User: The target is an iron chaperone from Lactococcus, possibly a single domain of it.

Target sequence: MTAEDYYATLDSSQDPHVLALRKLIMENAQVEELIAWSMPTFKLKATGKNFLSIKATKKFVSLYIFQDKGGDSVQQEIIFDTFKDYAPSTGGGGQMITVRFDYKKNLPEQLLKDFIQFQVKAVTEK

Starting nanobody, numbered sequentially: EVQLVESGGGVVQPGGSLRLSCVASRIFSSKKPNAWYRQTPGNQRDWLATIWNPNVILYADSVKGRFTVSRDNAKNTVYLQMNSLRPEDTALYYCRDSGTKYWGQGTLVTVSS

Structure prediction before any mutation:
Amino acid sequence: MTAEDYYATLDSSQDPHVLALRKLIMENAQVEELIAWSMPTFKLKATGKNFLSIKATKKFVSLYIFQDKGGDSVQQEIIFDTFKDYAPSTGGGGQMITVRFDYKKNLPEQLLKDFIQFQVKAVTEK
Amino acid sequence: EVQLVESGGGVVQPGGSLRLSCVASRIFSSKKPNAWYRQTPGNQRDWLATIWNPNVILYADSVKGRFTVSRDNAKNTVYLQMNSLRPEDTALYYCRDSGTKYWGQGTLVTVSS
């Protein structure tokens, strides 16, 4: 399965959000797109590591934000609070934060653009 | 242990401006986020803005265009410039730094005629 095969499975209720999110990621980060865990996964070219993944569900699209193992708890709280209106959760033993964008609500494109640029700097700068 | 001290609060009329300061007891990590929050009595604290070094800043919709965050690393200080203040901006304002688990005491902003 290629990433294009995944996107070809989307219906008209999913397309606007999922494709806009993909576009925001591709425009605001230097990434390689591939399929991992049966979903589009973006590796940051500068680090070779997983940076973001997206998953289209029936009612919302999830953005998976990859964190370093044992990540900074206050930093994670600030990211969590920044996305408080988008059903944030933690998972993967603290390795990721998940945020969710309901198809019936506007995608917060400016917030996402700013966050992606932020996250690139956070993971590439020591 | 890092301590954060918020200051610059006060009483202003609607439409007025205030500049809040958040000073750390030791050097901020320029590579970790700082954030501003506010809290009214009986409510959970509200996130307002996050600054990641050097120039990536995210704002809550409720304050975008009116509030501006900046950081002066030489002074170990983060600022919140608040313009076009409204009565609903009345709150206790806190800063948060990734270098500490603790909240400061905050600085009170009252917007009233």

Reply: Every structure and effect on binding here is a model's prediction, with no assay behind it.

User: How does Lys31Val/Thr50Ile affect the nanobody's binding?

Reply: Predicted binding drops sharply, with no reliable pose. In the starting design, our template, Lys31 hydrogen-bonds to the backbone of target Lys126, while Thr50 rests on target Ile78 and hydrogen-bonds to target Thr82. Neither new side chain can form such bonds, which may explain the loss.

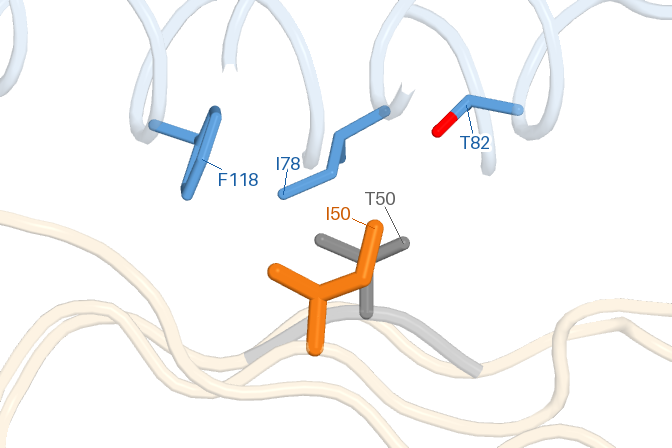
Thr50Ile near target Ile78, Thr82 and Phe118, with the old side chain gray, the new one orange and target residues blue. Only one of the repeated predictions is pictured each time, with dashes for its possible hydrogen bonds; the discussion ignores those that don't recur across predictions.

User: Is Ala35Ile/Trp52Thr affinity-enhancing, affinity-reducing or neutral?

Reply: Strongly affinity-reducing in the model, which finds no convincing pose. Binder Ala35 sits against target Ile78, where isoleucine may be too bulky. Binder Trp52 covers target Gln75, Phe118 and Ala122, a span threonine cannot match. Either substitution could be responsible.

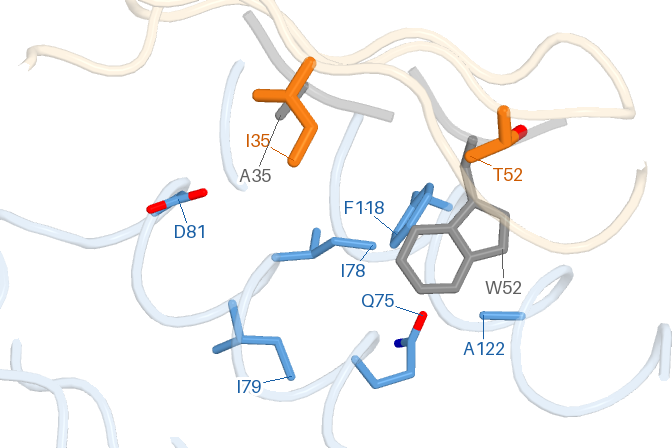
Ala35Ile/Trp52Thr near target Gln75, Ile78, Phe118 and Ala122.

User: Does Arg96Gly strengthen the hold on the target?

Reply: No, predicted binding weakens and the pose becomes uncertain. Arg96, in the binder's CDR3, lies against target Val74 and forms a salt bridge with target Glu77. Glycine offers neither bulk nor charge, and both probably help here.

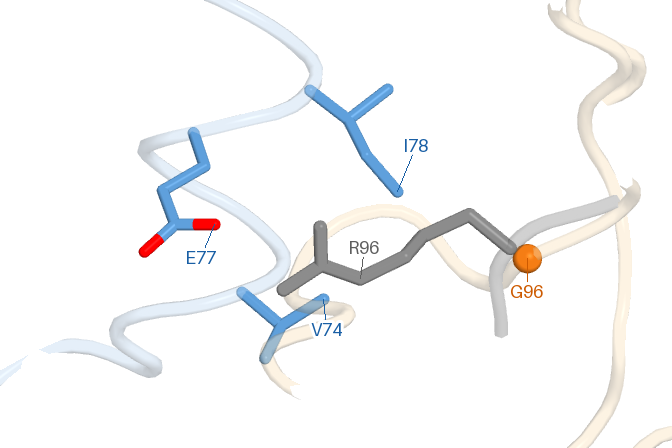
Arg96Gly near target Val74 and Glu77, laid onto the template's pose.

User: Would Lys31Trp/Thr50Lys leave binding unaffected?

Reply: No, it is expected to fall steeply, with no dependable pose. Tryptophan may be unable to keep binder Lys31's bond to target Lys126, and lysine at binder position 50 could force a charge against hydrophobic target Ile78. Their effects cannot be separated.

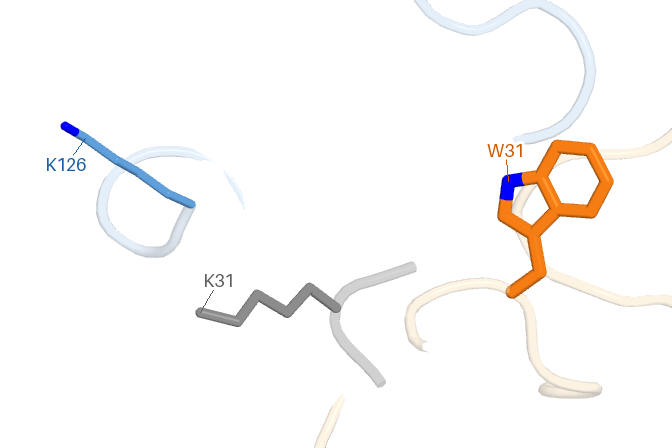
Lys31Trp near target Lys126, laid onto the template's pose.

User: Does Lys32His compromise binding?

Reply: No, the prediction roughly matches the template, which stays in place. Lys32 in CDR1 forms a salt bridge with target Asp72, whereas histidine only grazes target Phe118. That bridge appears to contribute little, as is common for exposed charge pairs.

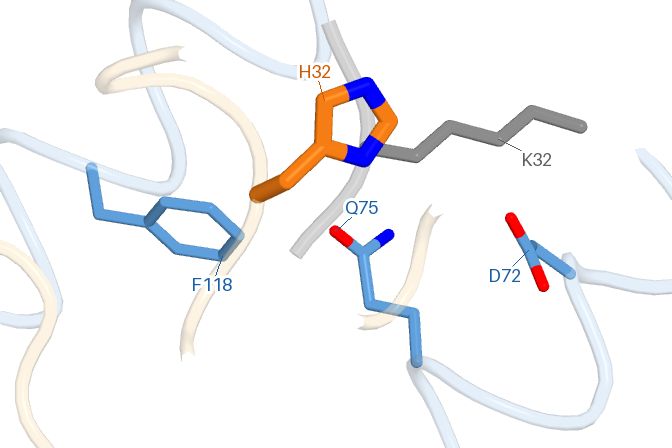
Lys32His near target Asp72 and Phe118.

User: With only Ser98Tyr/Gly99Asn changed, would binding stay the same?

Reply: No, predicted binding increases, and this candidate becomes the template. Ser98 in CDR3 only brushes the target. Tyrosine lies against target Val74, Glu77 and Ile78 and hydrogen-bonds to target Asp81, suiting a helix that mixes greasy and acidic side chains. Binder position 99 makes no steady contact before or after. Tyrosine is thus the likelier contributor, though the substitutions come together and the pose shifts.

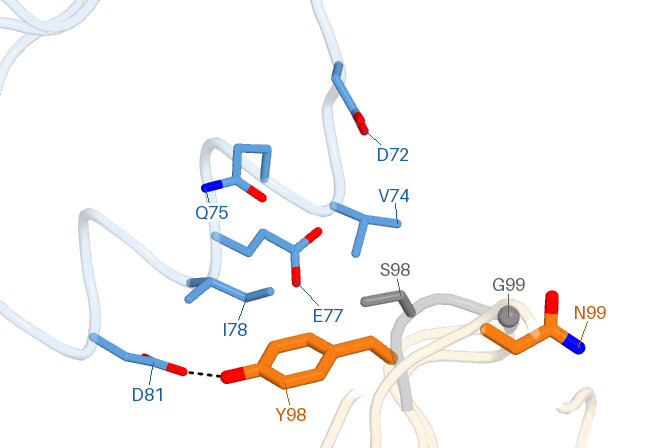
Ser98Tyr/Gly99Asn near target Val74, Glu77, Ile78 and Asp81.

User: What is the impact of Asn55Asp/Val56Pro?

Reply: Computed binding strength decreases. In CDR2, Asp55 keeps the backbone hydrogen bond to target Lys121, but Pro56 trades valine's packing on that lysine for target Gln117, still touching target Phe118. The pose shifts, adding some contacts while parting binder Thr50 from target Ile78. Proline's rigid backbone may suit this loop poorly.

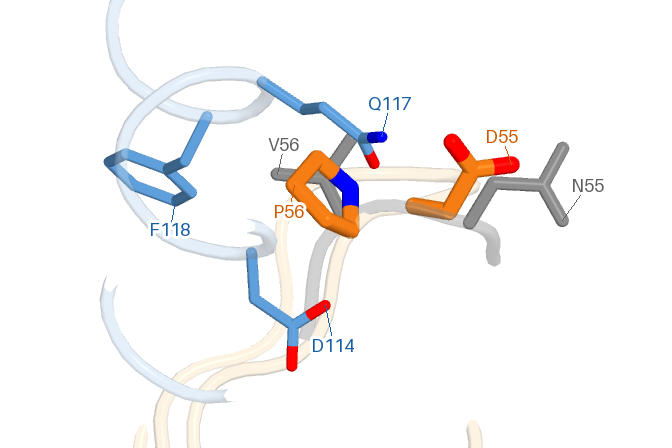
Asn55Asp/Val56Pro near target Gln117 and Phe118, with the old binder laid onto the new pose.

User: How would you classify Val56Leu?

Reply: Affinity-enhancing, by prediction, so it joins the template. Leucine keeps valine's contacts with target Phe118 and Lys121 and also reaches target Ala122, although binder Trp52 loses target Gln75. A slightly longer aliphatic side chain seems to fill this patch better.

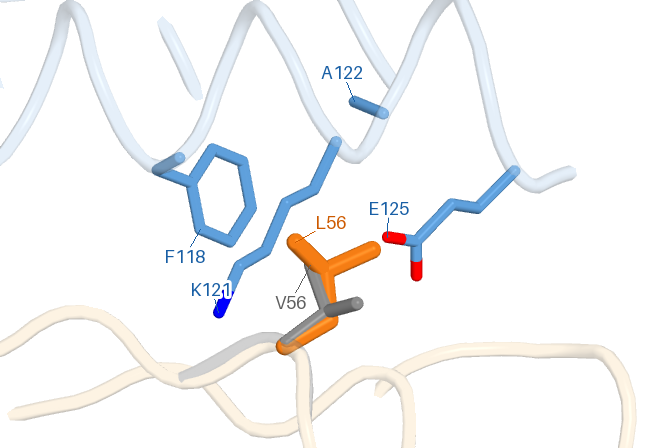
Val56Leu near target Phe118, Lys121 and Ala122.

User: Does Trp52Leu/Leu56Trp/Tyr59Ile tighten binding?

Reply: No, modelled binding is far weaker. Binder Trp52 touches target Ile78, Phe118 and Lys126 in the template, while leucine finds no steady partner. Binder Trp56 keeps only target Phe118, losing Lys121 and Ala122. Binder position 59 skims target Leu111 either way. Moving the large ring along CDR2 apparently leaves this helix less well covered.

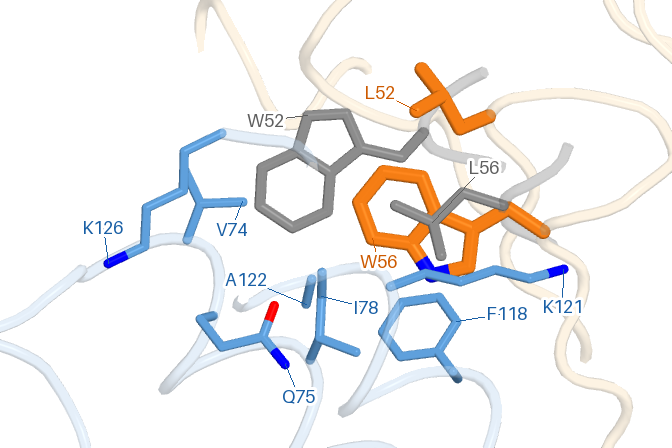
Trp52Leu/Leu56Trp near target Ile78, Phe118, Lys121 and Ala122.

User: Is it true that Ile57Leu/Leu58Phe makes no difference?

Reply: No, predicted binding drops heavily, and no trustworthy pose emerges. Binder Ile57 hardly meets the target, but Leu58 nestles among target Thr82, Asp114, Phe115 and Phe118. A rigid ring may not fit that space between two helices, though the neighboring substitution could also matter.

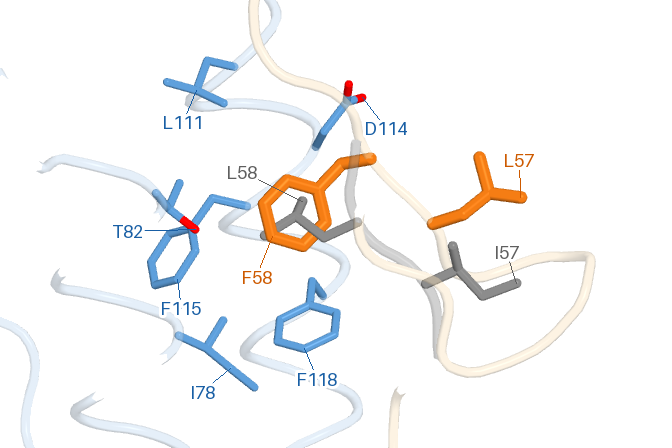
Ile57Leu/Leu58Phe near target Thr82, Asp114, Phe115 and Phe118.

User: Does Pro33Tyr/Asn34Met/Ile57Val set binding back?

Reply: No, it is a predicted improvement, and all three carry forward. Tyr33 in CDR1 keeps proline's contacts with target Val74 and Ile78, reaches target Phe118 and hydrogen-bonds to target Gln75. Binder Met34 and Val57 have no steady contacts. Elsewhere, binder Trp47 gains target Lys84, and binder Trp52 moves from target Ile78 toward Lys121 and Ala122. A ring bridging both helices is a plausible cause, though it is not isolated.

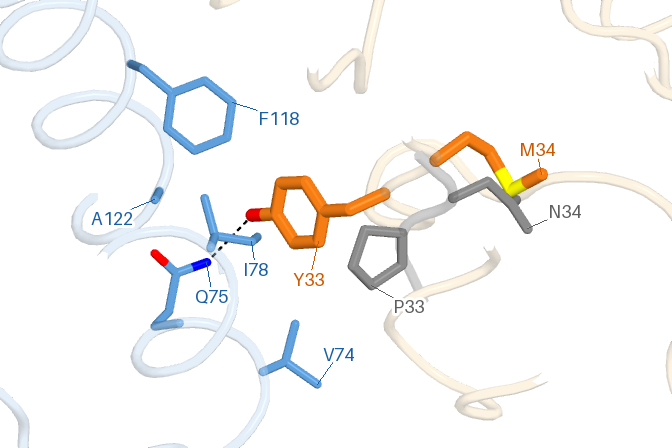
Pro33Tyr/Asn34Met near target Val74, Gln75, Ile78 and Phe118.

User: Would binding remain the same with Leu56Arg/Tyr98Met?

Reply: No, the model shows a large decrease. Binder Arg56 still meets target Phe118 and Lys121, but brings a positive charge near that lysine. Binder Met98 retains only target Glu77, giving up Val74, Ile78 and the hydrogen bond to Asp81. Both could hurt.

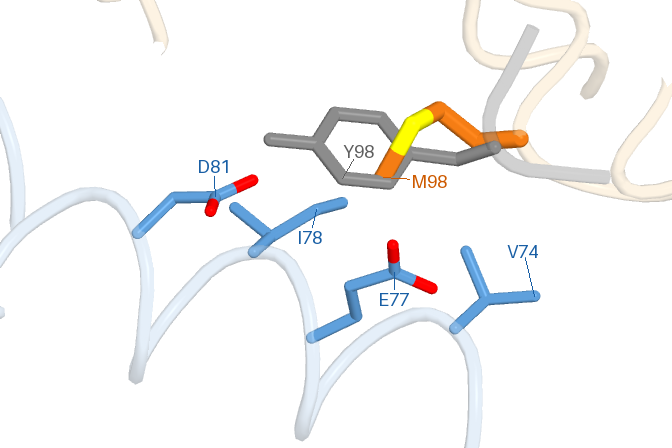
Tyr98Met near target Val74, Glu77, Ile78 and Asp81.

User: What does Trp52Ser do to binding strength?

Reply: It is predicted to lower it greatly, leaving the pose unresolved. The binder's tryptophan now lies across target Lys121, Ala122 and Glu125. Serine is too small to cover them, which may be what this template cannot tolerate.

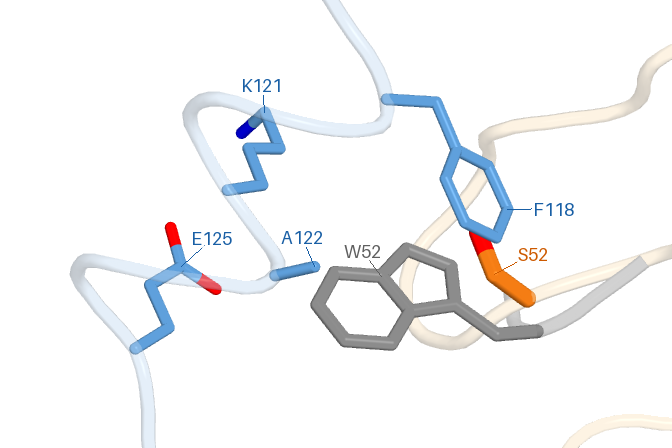
Trp52Ser near target Lys121, Ala122 and Glu125, laid onto the template's pose.

User: Is Leu56Tyr/Tyr98His enhancing, reducing or neutral?

Reply: Affinity-reducing, as computed. Binder Tyr56 touches the same target residues as leucine, Phe118 and Lys121. Binder His98 hydrogen-bonds to target Glu77 and keeps Ile78, but loses Val74 and Asp81. Its shorter reach may account for the decline, though position 56 could share in it.

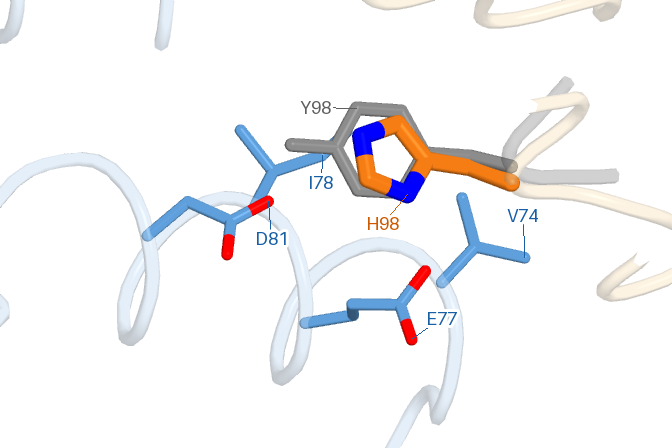
Tyr98His near target Val74, Glu77, Ile78 and Asp81.

User: Does Tyr33Ile/Thr50Met/Leu56Glu strengthen binding?

Reply: No, expected binding is much weaker, with no credible pose. Isoleucine cannot make binder Tyr33's hydrogen bond to target Gln75. Methionine may crowd binder Thr50's spot against target Ile78 and Phe118, and glutamate replaces binder Leu56 with a charge beside that phenylalanine. Any could contribute.

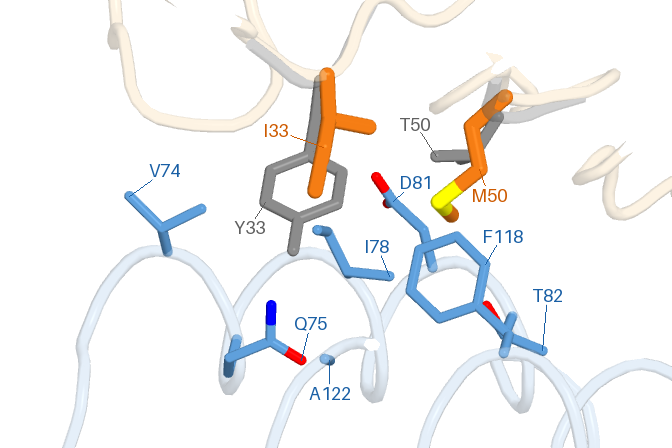
Tyr33Ile/Thr50Met near target Gln75, Ile78 and Phe118, laid onto the template's pose.

User: Would Lys32Ser/Trp52Ser leave binding where it is?

Reply: No, predicted binding rises, and this becomes the template. Binder Ser52 touches target Phe118 in place of tryptophan's contacts with Lys121, Ala122 and Glu125, while binder position 32 has no steady contact before or after. Trp52Ser alone fares far worse on the same template, so its effect evidently depends on Lys32Ser. The contacts do not explain why.

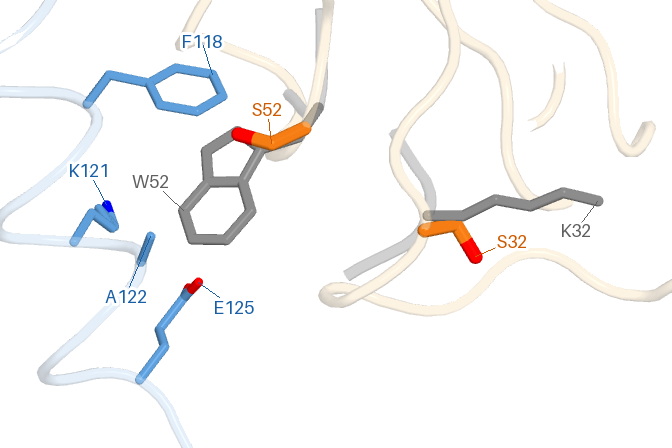
Lys32Ser/Trp52Ser near target Phe118, Lys121, Ala122 and Glu125.

User: Which design comes out best?

Reply: That last candidate, carrying Lys32Ser/Pro33Tyr/Asn34Met/Trp52Ser/Val56Leu/Ile57Val/Ser98Tyr/Gly99Asn. It is predicted to bind far better than the start, with a confidently modelled interface.

Its sequence: EVQLVESGGGVVQPGGSLRLSCVASRIFSSKSYMAWYRQTPGNQRDWLATISNPNLVLYADSVKGRFTVSRDNAKNTVYLQMNSLRPEDTALYYCRDYNTKYWGQGTLVTVSS

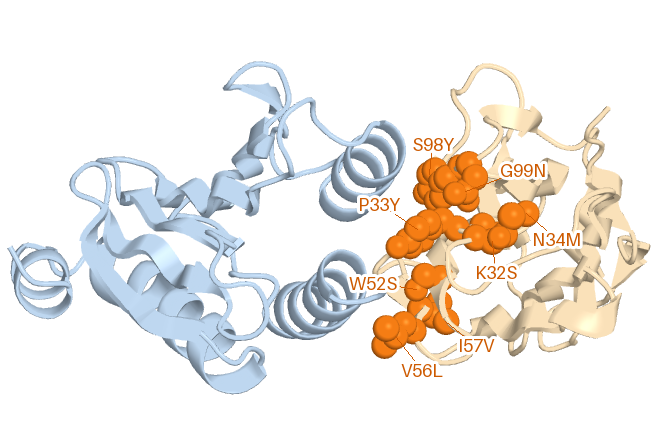
The whole final complex, with the target pale blue, the binder pale orange and side chains that differ from the start as orange spheres.

User: What does this target want from a binder?

Reply: The predictions favor covering the hydrophobic surface around target Ile78 and Phe118. On the binder, that means tyrosines at 33 and 98, which combine packing with hydrogen bonds to target Gln75 and Asp81, plus compact Thr50 and leucines at 56 and 58.

Around that core, they favor complementary polar groups. Binder Arg96 and Lys101 pair with target Glu77, Lys64 with target Asp114, and Asp46 with target Lys84. Binder Lys31 and Asn53 hydrogen-bond to target Glu125, while framework Tyr37 and Trp47 meet target Asp81. Of these, only Arg96 is probed alone.

The predictions argue against removing that arginine and, less firmly because the substitutions come in groups, against replacing either tyrosine, enlarging binder positions 35, 50 or 58, or putting proline, a charge or an aromatic ring at 56. Binder position 52 depends on context: tryptophan is favored with Lys32, while serine does well only together with Ser32.